# Changing a nanobody against a phage integrase domain

Target, the N-terminal SAM-like domain of a phage integrase from Actinomycetes: MPLLDLDQLTADVSHIWAGFLRDWDRSLRSANYPETTRYNYLLAAVQLARYLAEHSPDPDADAAAEDPTEVTKAHVESFQAWMIETRSASTALNKHKGLQQFFK

Starting nanobody: QVQLQESGGGLVQAGGSLRLSCVASGRIPDTTIMVWFRQAPGKERKFVAAIGRKSTRYAESVKGRFTISRDNAKNTVHLQMNSLKPEDTAVYYCHSRHYRLGEEYWGKGTQVTVSS

This is the structural model for those sequences.
């Protein structure tokens, strides 16, 4: 059974987010990224989207939760700070790596 | 409370065009995603197209034939459907979701029938 099921992974994010993540997965496949790397990168982006919807104190997080083109550097930094506070610094750094690739 | 109302459905020959409209009865922020879904008889409701403030997305089956657009001044979203095929026959629903508030709104649907 494959680790990465994109439909399942993106089931609770907006259709705009899901579309961008599907395009990104296609790009990662064409660059020969292994499934585990693609899964971790895509999961980091999904977790950012969930953070923006559920935990961000930023009033414009509504737009970013709906559409990744509305995500700012401040949104990502807020997510990283939240991850450090609630998880660990190493987890936050690993997810930030994937997010840097997504938004470049 | 937002209420959504679709219009513009009807019977059309294959290869023809229709333009659907969805009018909201309250202000919807331009950052809120508006989505078209469709449901053929006996089938599950399926994604067709979505529009946010800056972005649009389409189901693969409609890319290049359908265009979603938004007129925020009129609280209206349109779906221009070109090169219609019999498999496009369905009830088309307008949908809005406010992600942070967990609020979800559906229109009543408009029937599109494409005859061969």
């Amino acid at each position: 059974m494959p680790l990465l099921d994109l439909d399942q992974l993106t089931a609770d994010v907006s259709h705009i987010w899901a579309g961008f993540l599907r395009d990104w997965d296609r790009s990662l496949r064409s660059a020969n990224y292994p499934e585990t790397t693609r899964y971790n990168y895509l999961l980091a982006a999904v977790q950012l989207a969930r953070y923006l919807a559920e935990h961000s104190p930023d009033p414009d997080a509504d737009a970013a939760a709906e559409d990744p083109t509305e995500v700012t550097k401040a949104h990502v930094e807020s997510f990283q700070a939240w991850m450090i506070e609630t998880r660990s610094a190493s987890t936050a750094l690993n997810k930030h790596k994937g997010l840097q690739q997504f938004f470049k | 409370q937002v209420q959504l109302q679709e219009s513009g459905g009807g019977l059309v020959q294959a290869g023809g065009s229709l333009r659907l409209s969805c009018v909201a009865s309250g202000r919807i922020p331009d950052t809120t995603i508006m989505v078209w879904f469709r449901q053929a008889p006996g089938k599950e409701r399926k994604f067709v197209a979505a529009i946010g403030r800056k972005s649009t997305r389409y189901a693969e089956s409609v890319k290049g034939r359908f265009t979603i657009s938004r007129d925020n001044a009129k609280n209206t979203v349109h779906l221009q459907m070109n090169s219609l095929k019999p498999e496009d026959t369905a009830v088309y629903y307008c949908h809005s979701r406010h992600y942070r508030l967990g609020e979800e709104y559906w229109g009543k649907g408009t029937q599109v029938t494409v005859s061969s």

The site was largely helical. On the target, H15, I16 and F20 offered surfaces for packing, near the acidic D23, D62, E66, D67 and E70. The nanobody met it with all three CDRs and with framework residues F37 and F47. Numbering is sequential along each chain, not by an antibody scheme.

All structures and binding effects here are model predictions, not experimental findings. Each variant was compared with the parent, the best design up to that point.

## R53I

R53I, in CDR2, was predicted to weaken binding. The arginine had formed a salt bridge with target E70, which isoleucine cannot do, and the variant had no reliable placement on the target. The charge pair probably mattered, so we kept the parent.

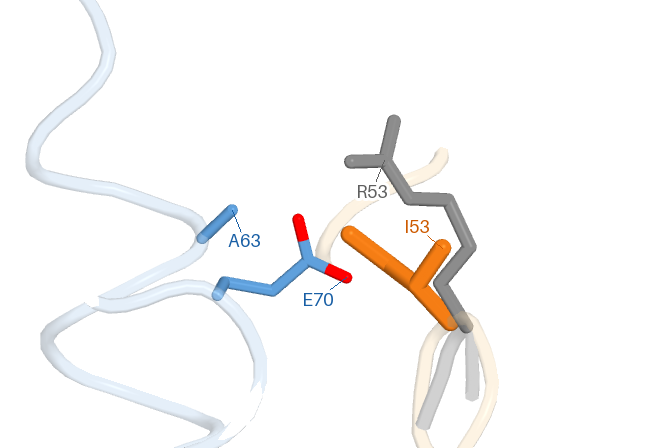
R53I near target A63 and E70, with the old side chain gray, the new one orange and target residues blue. Here and below, any dashes link polar atoms that lie close in one sampled model; the description keeps to bonds found in a majority of the models.

## I33T, S55P and Y99T

With I33T, S55P and Y99T, one in each CDR, the model found binding far less likely. I33 had rested against target I16 and E66, S55 had hydrogen-bonded to target D67, and Y99 had touched target V13 and A53. The changes removed hydrophobic surface, a hydroxyl and a ring, respectively. No dependable pose emerged, no single change could be blamed, and the parent stayed.

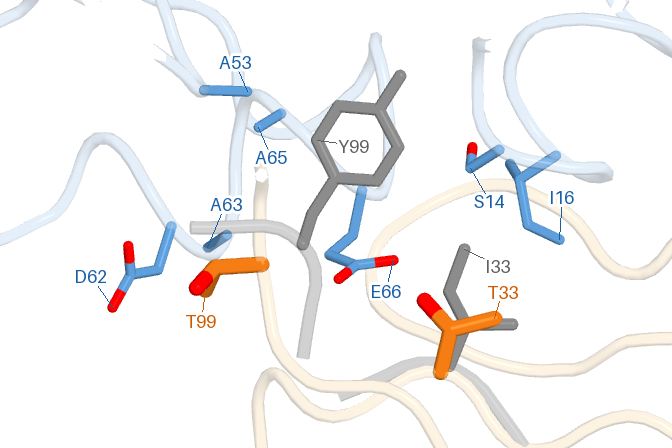
Y99T and I33T laid onto the parent's pose, near target I16, A53 and E66.

## R57T

R57T, in CDR2, left predicted binding about the same and was not adopted. Threonine kept contact with target I16 but gave up G19, F20 and the salt bridge to D23. Binder K63 paired with target D23 instead, perhaps compensating.

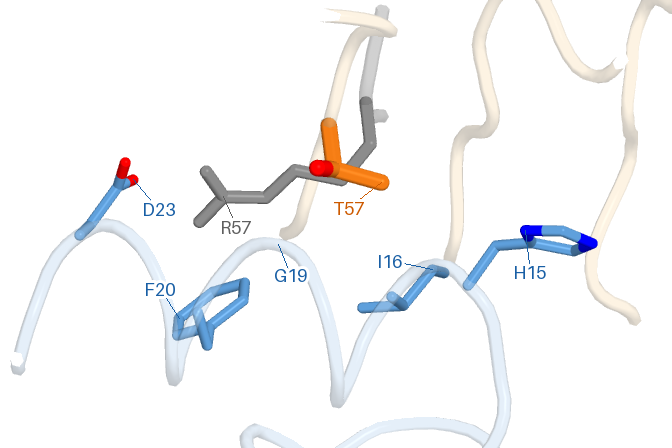
R57T beside target I16, G19, F20 and D23.

## R53N, K54R and Y99H

Combining R53N and K54R in CDR2 with Y99H in CDR3 was predicted to weaken binding greatly. R53 and K54 had both engaged target E70, and Y99 had reached target V13. The model could not place this variant with confidence. Losing the R53 charge may have contributed, but the effects were inseparable, and the set was dropped.

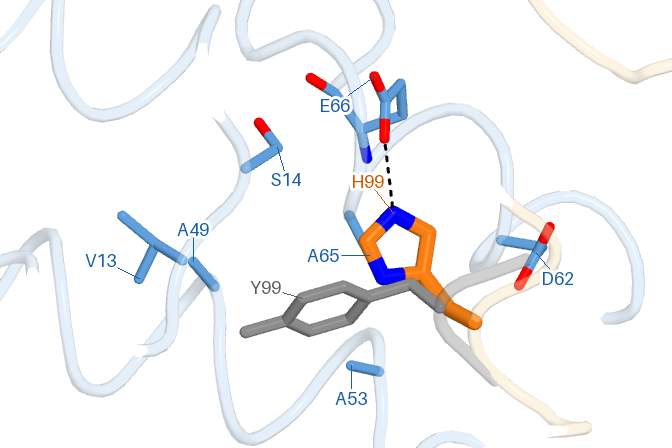
Y99H near target V13, A53 and E66.

## P29H, R57T and Y99F

P29H, R57T and Y99F together were predicted to strengthen binding. In CDR1, H29 grazed target D62, where proline had made no lasting contact. T57 lay against target I16, G19 and F20. F99, lacking tyrosine's hydroxyl, lost the hydrogen bond to target V13 but settled along D12, V13 and S14, keeping its backbone bond to E66. R57T alone had been neutral, which hinted at the other changes or the combination. This became the parent.

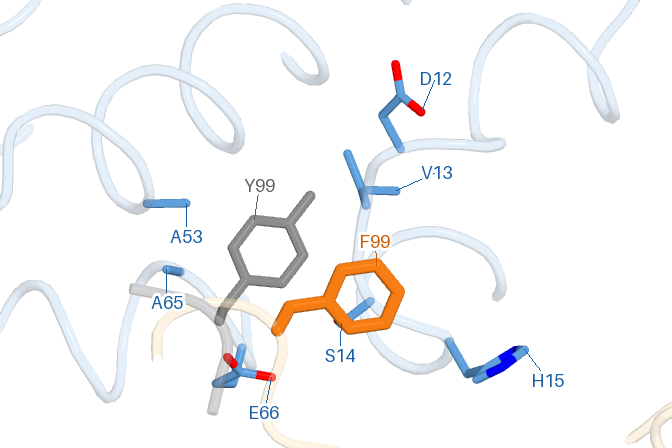
Y99F beside target D12, V13, S14 and E66.

## H29Y

The model judged H29Y, in CDR1, less likely to bind. The faint contact with target D62 disappeared, and binder H98 and F99 lost some packing against target E66 and S14. The larger ring may have shifted neighboring loops. We kept H29.

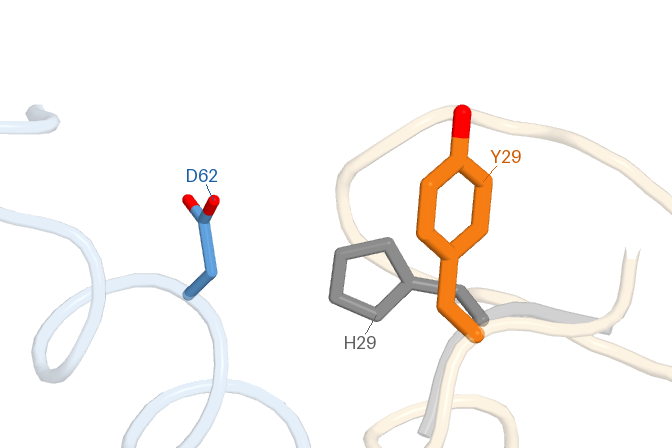
H29Y near target D62.

## T31I

A large drop in predicted binding followed T31I, also in CDR1. Threonine had touched target A63, whereas isoleucine found no steady partner, and binder H98 lost its hold on target E66. A larger, nonpolar side chain seemed ill suited to these acidic surroundings, so T31 stayed.

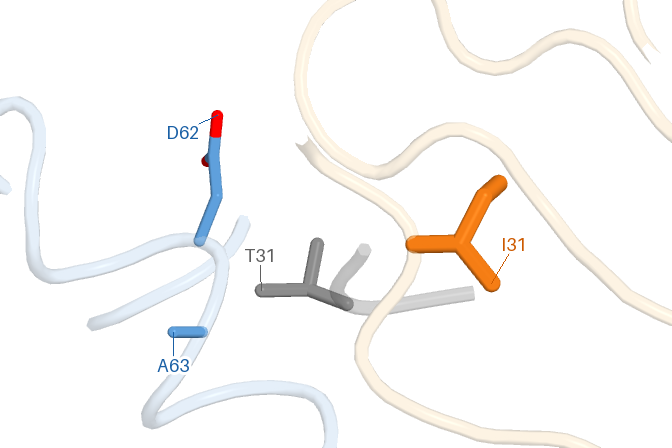
T31I near target D62 and A63.

## F99W

F99W, in CDR3, was predicted to weaken binding. Tryptophan left the target's D12–S14 loop for A53, A65 and E66, and the backbone hydrogen bond to E66 was lost. The double ring was probably too large to sit as phenylalanine had, and it was set aside.

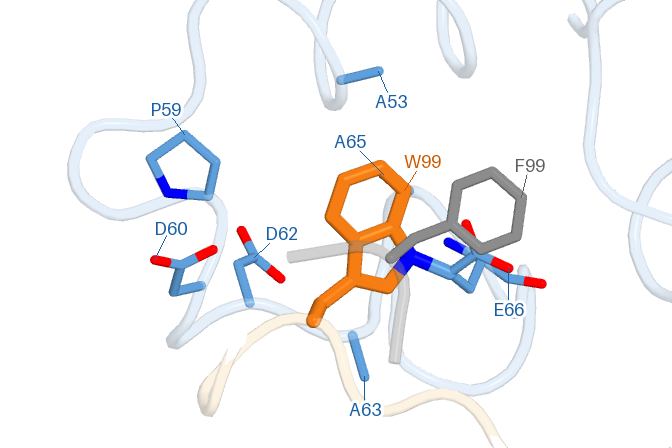
F99W near target A53, A65 and E66, with the parent laid onto the new pose.

## R100N

R100N, next along CDR3, made binding much less likely by the model. Arginine had formed a salt bridge with target D62, hydrogen-bonded to S56 and E66, and leaned on A53. Asparagine touched only target P59. Both reach and charge appeared important, and R100 was retained.

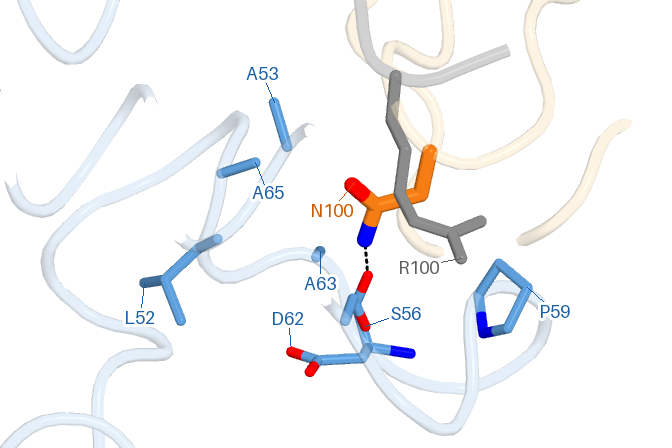
R100N among target A53, S56, P59 and D62.

## H98N

Predicted binding strengthened with H98N in CDR3. Histidine had hydrogen-bonded to target E66, which asparagine only brushed. However, binder R100 gained hydrogen bonds to the backbone of target L52 and D58, and binder T31 reached target D62. The smaller residue may have let its neighbors settle. This variant became the parent.

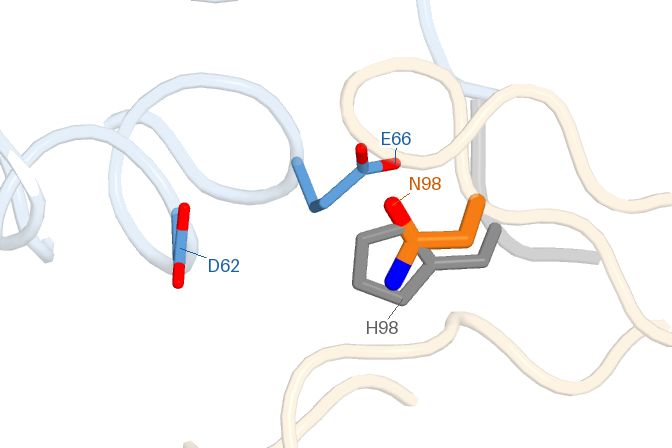
H98N near target D62 and E66.

## I33V

I33V, in CDR1, was predicted to strengthen binding. Valine, a methylene shorter, kept contact with target I16 and released E66. Binder V35 now met target H15, and binder R100 met target A65. Trimming the side chain plausibly allowed a closer fit, and we carried it forward.

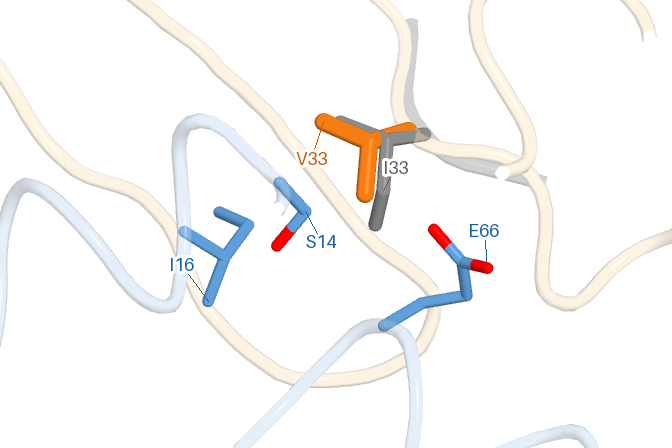
I33V near target I16 and E66.

## A50L

By the model, A50L in CDR2 was far less likely to bind. Alanine had only skimmed target H15 and I16, and with leucine no trustworthy pose was found. That light contact apparently did not mean there was room to spare. A50 stayed.

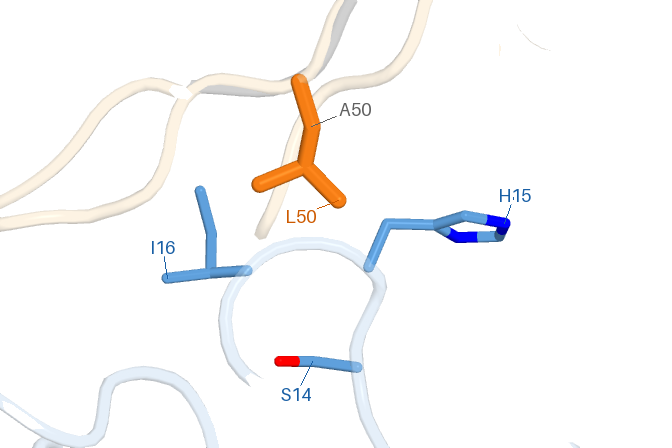
A50L laid onto the parent's pose, beside target S14, H15 and I16.

## T56W

T56W, in CDR2, made no appreciable difference to predicted binding. Both residues merely grazed target I16, suggesting that the added bulk lay outside the interface. The parent was kept.

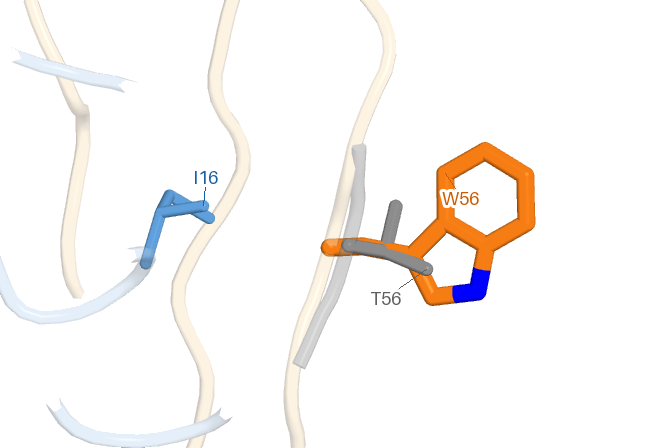
T56W near target I16.

## N98R

N98R, in CDR3, was predicted to weaken binding sharply. Asparagine had by now rested against target E66, but arginine made no lasting contact, and binder T31 and K54 lost target D62 and E70. Despite the nearby acids, the long side chain seemed not to fit. We kept N98.

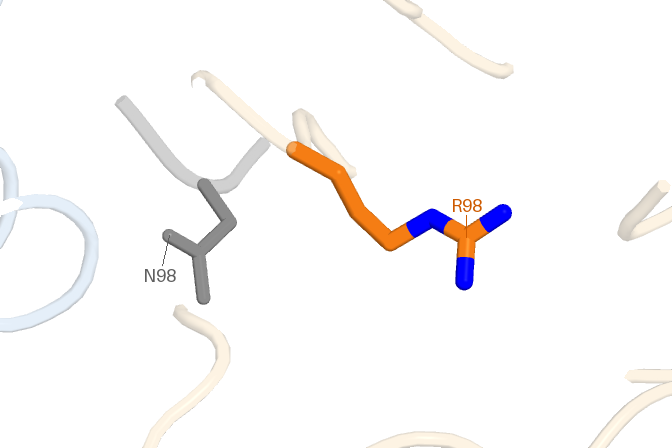
N98R, with the parent laid onto the new pose.

## K54Y

Binding became far less likely, by the model, with K54Y in CDR2. Lysine had lain against target E70, while tyrosine just reached T69. Binder T31 also moved from target D62 and A63 to E70. A flexible, positive side chain probably suited this acidic patch better, and K54 remained.

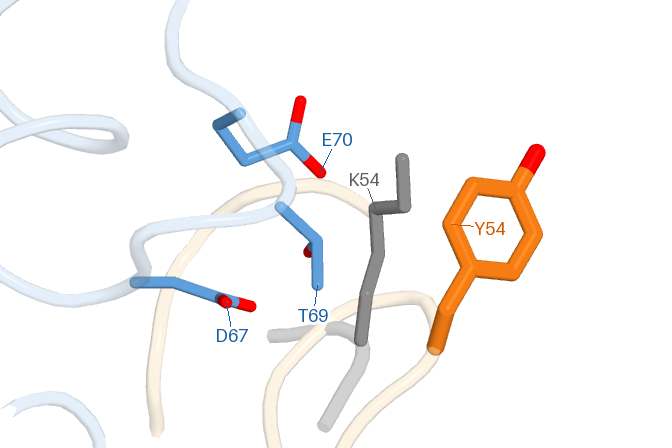
K54Y near target D67, T69 and E70.

## S55R, N98D and R100N

S55R in CDR2, with N98D and R100N in CDR3, was predicted to weaken binding greatly, and no reliable pose emerged. The compact S55 had hydrogen-bonded to target D67 and T69, N98 had adjoined the negative target E66, and R100 had paired with target D62. Crowding and charge repulsion were plausible, but R100N had been very costly even alone. The parent stood.

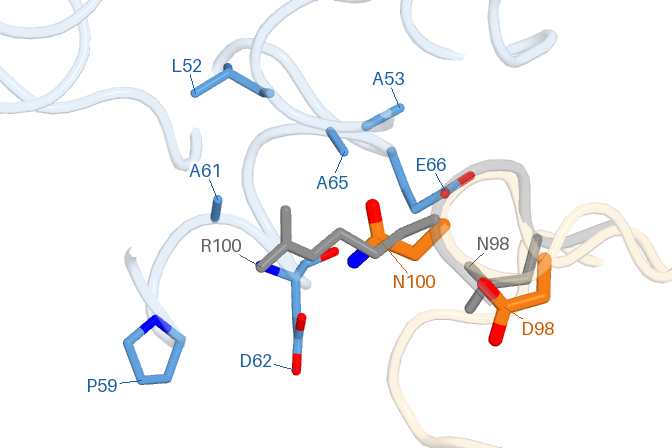
R100N and N98D laid onto the parent's pose, near target L52, D62 and E66.

## P29H, I33V, R57T, H98N and Y99F

The best design overall carried these five changes. The model rated it far more likely to bind than the start, with moderate confidence in its interface.

Final nanobody: QVQLQESGGGLVQAGGSLRLSCVASGRIHDTTVMVWFRQAPGKERKFVAAIGRKSTTYAESVKGRFTISRDNAKNTVHLQMNSLKPEDTAVYYCHSRNFRLGEEYWGKGTQVTVSS

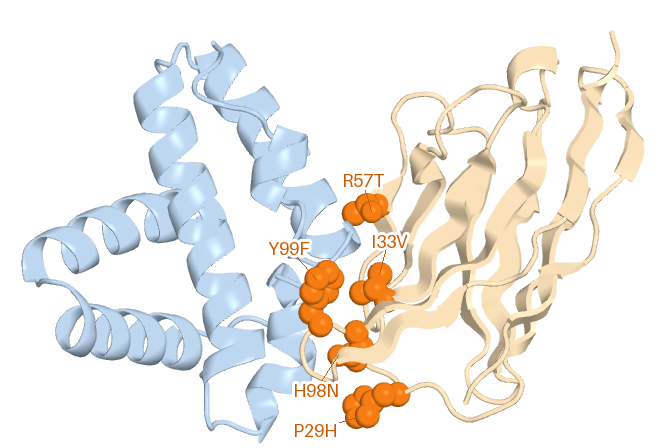
The final complex, with the target pale blue, the binder pale orange and side chains that differ from the start as orange spheres.

## What this target wants from a binder

The predictions favor positive side chains where they can reach the target's acids: binder R100 at target D62, and binder R53 and K54 at target E70. Binder S55 supplied hydrogen bonds to target D67 and T69, though it was never changed alone.

Around target H15 and I16, they favor close packing by binder V33, V35, F37, F47 and T57, with a small residue at 50. Binder position 99 did best with phenylalanine along target D12–S14, while 31 and 98 preferred the compact, polar threonine and asparagine.

The predictions argue against removing those positive charges, adding arginine at 98 merely because acids are near, or enlarging binder positions 29, 31, 50 and 99 beyond their final residues. Extra bulk was tolerated at 56, where it brought no predicted gain.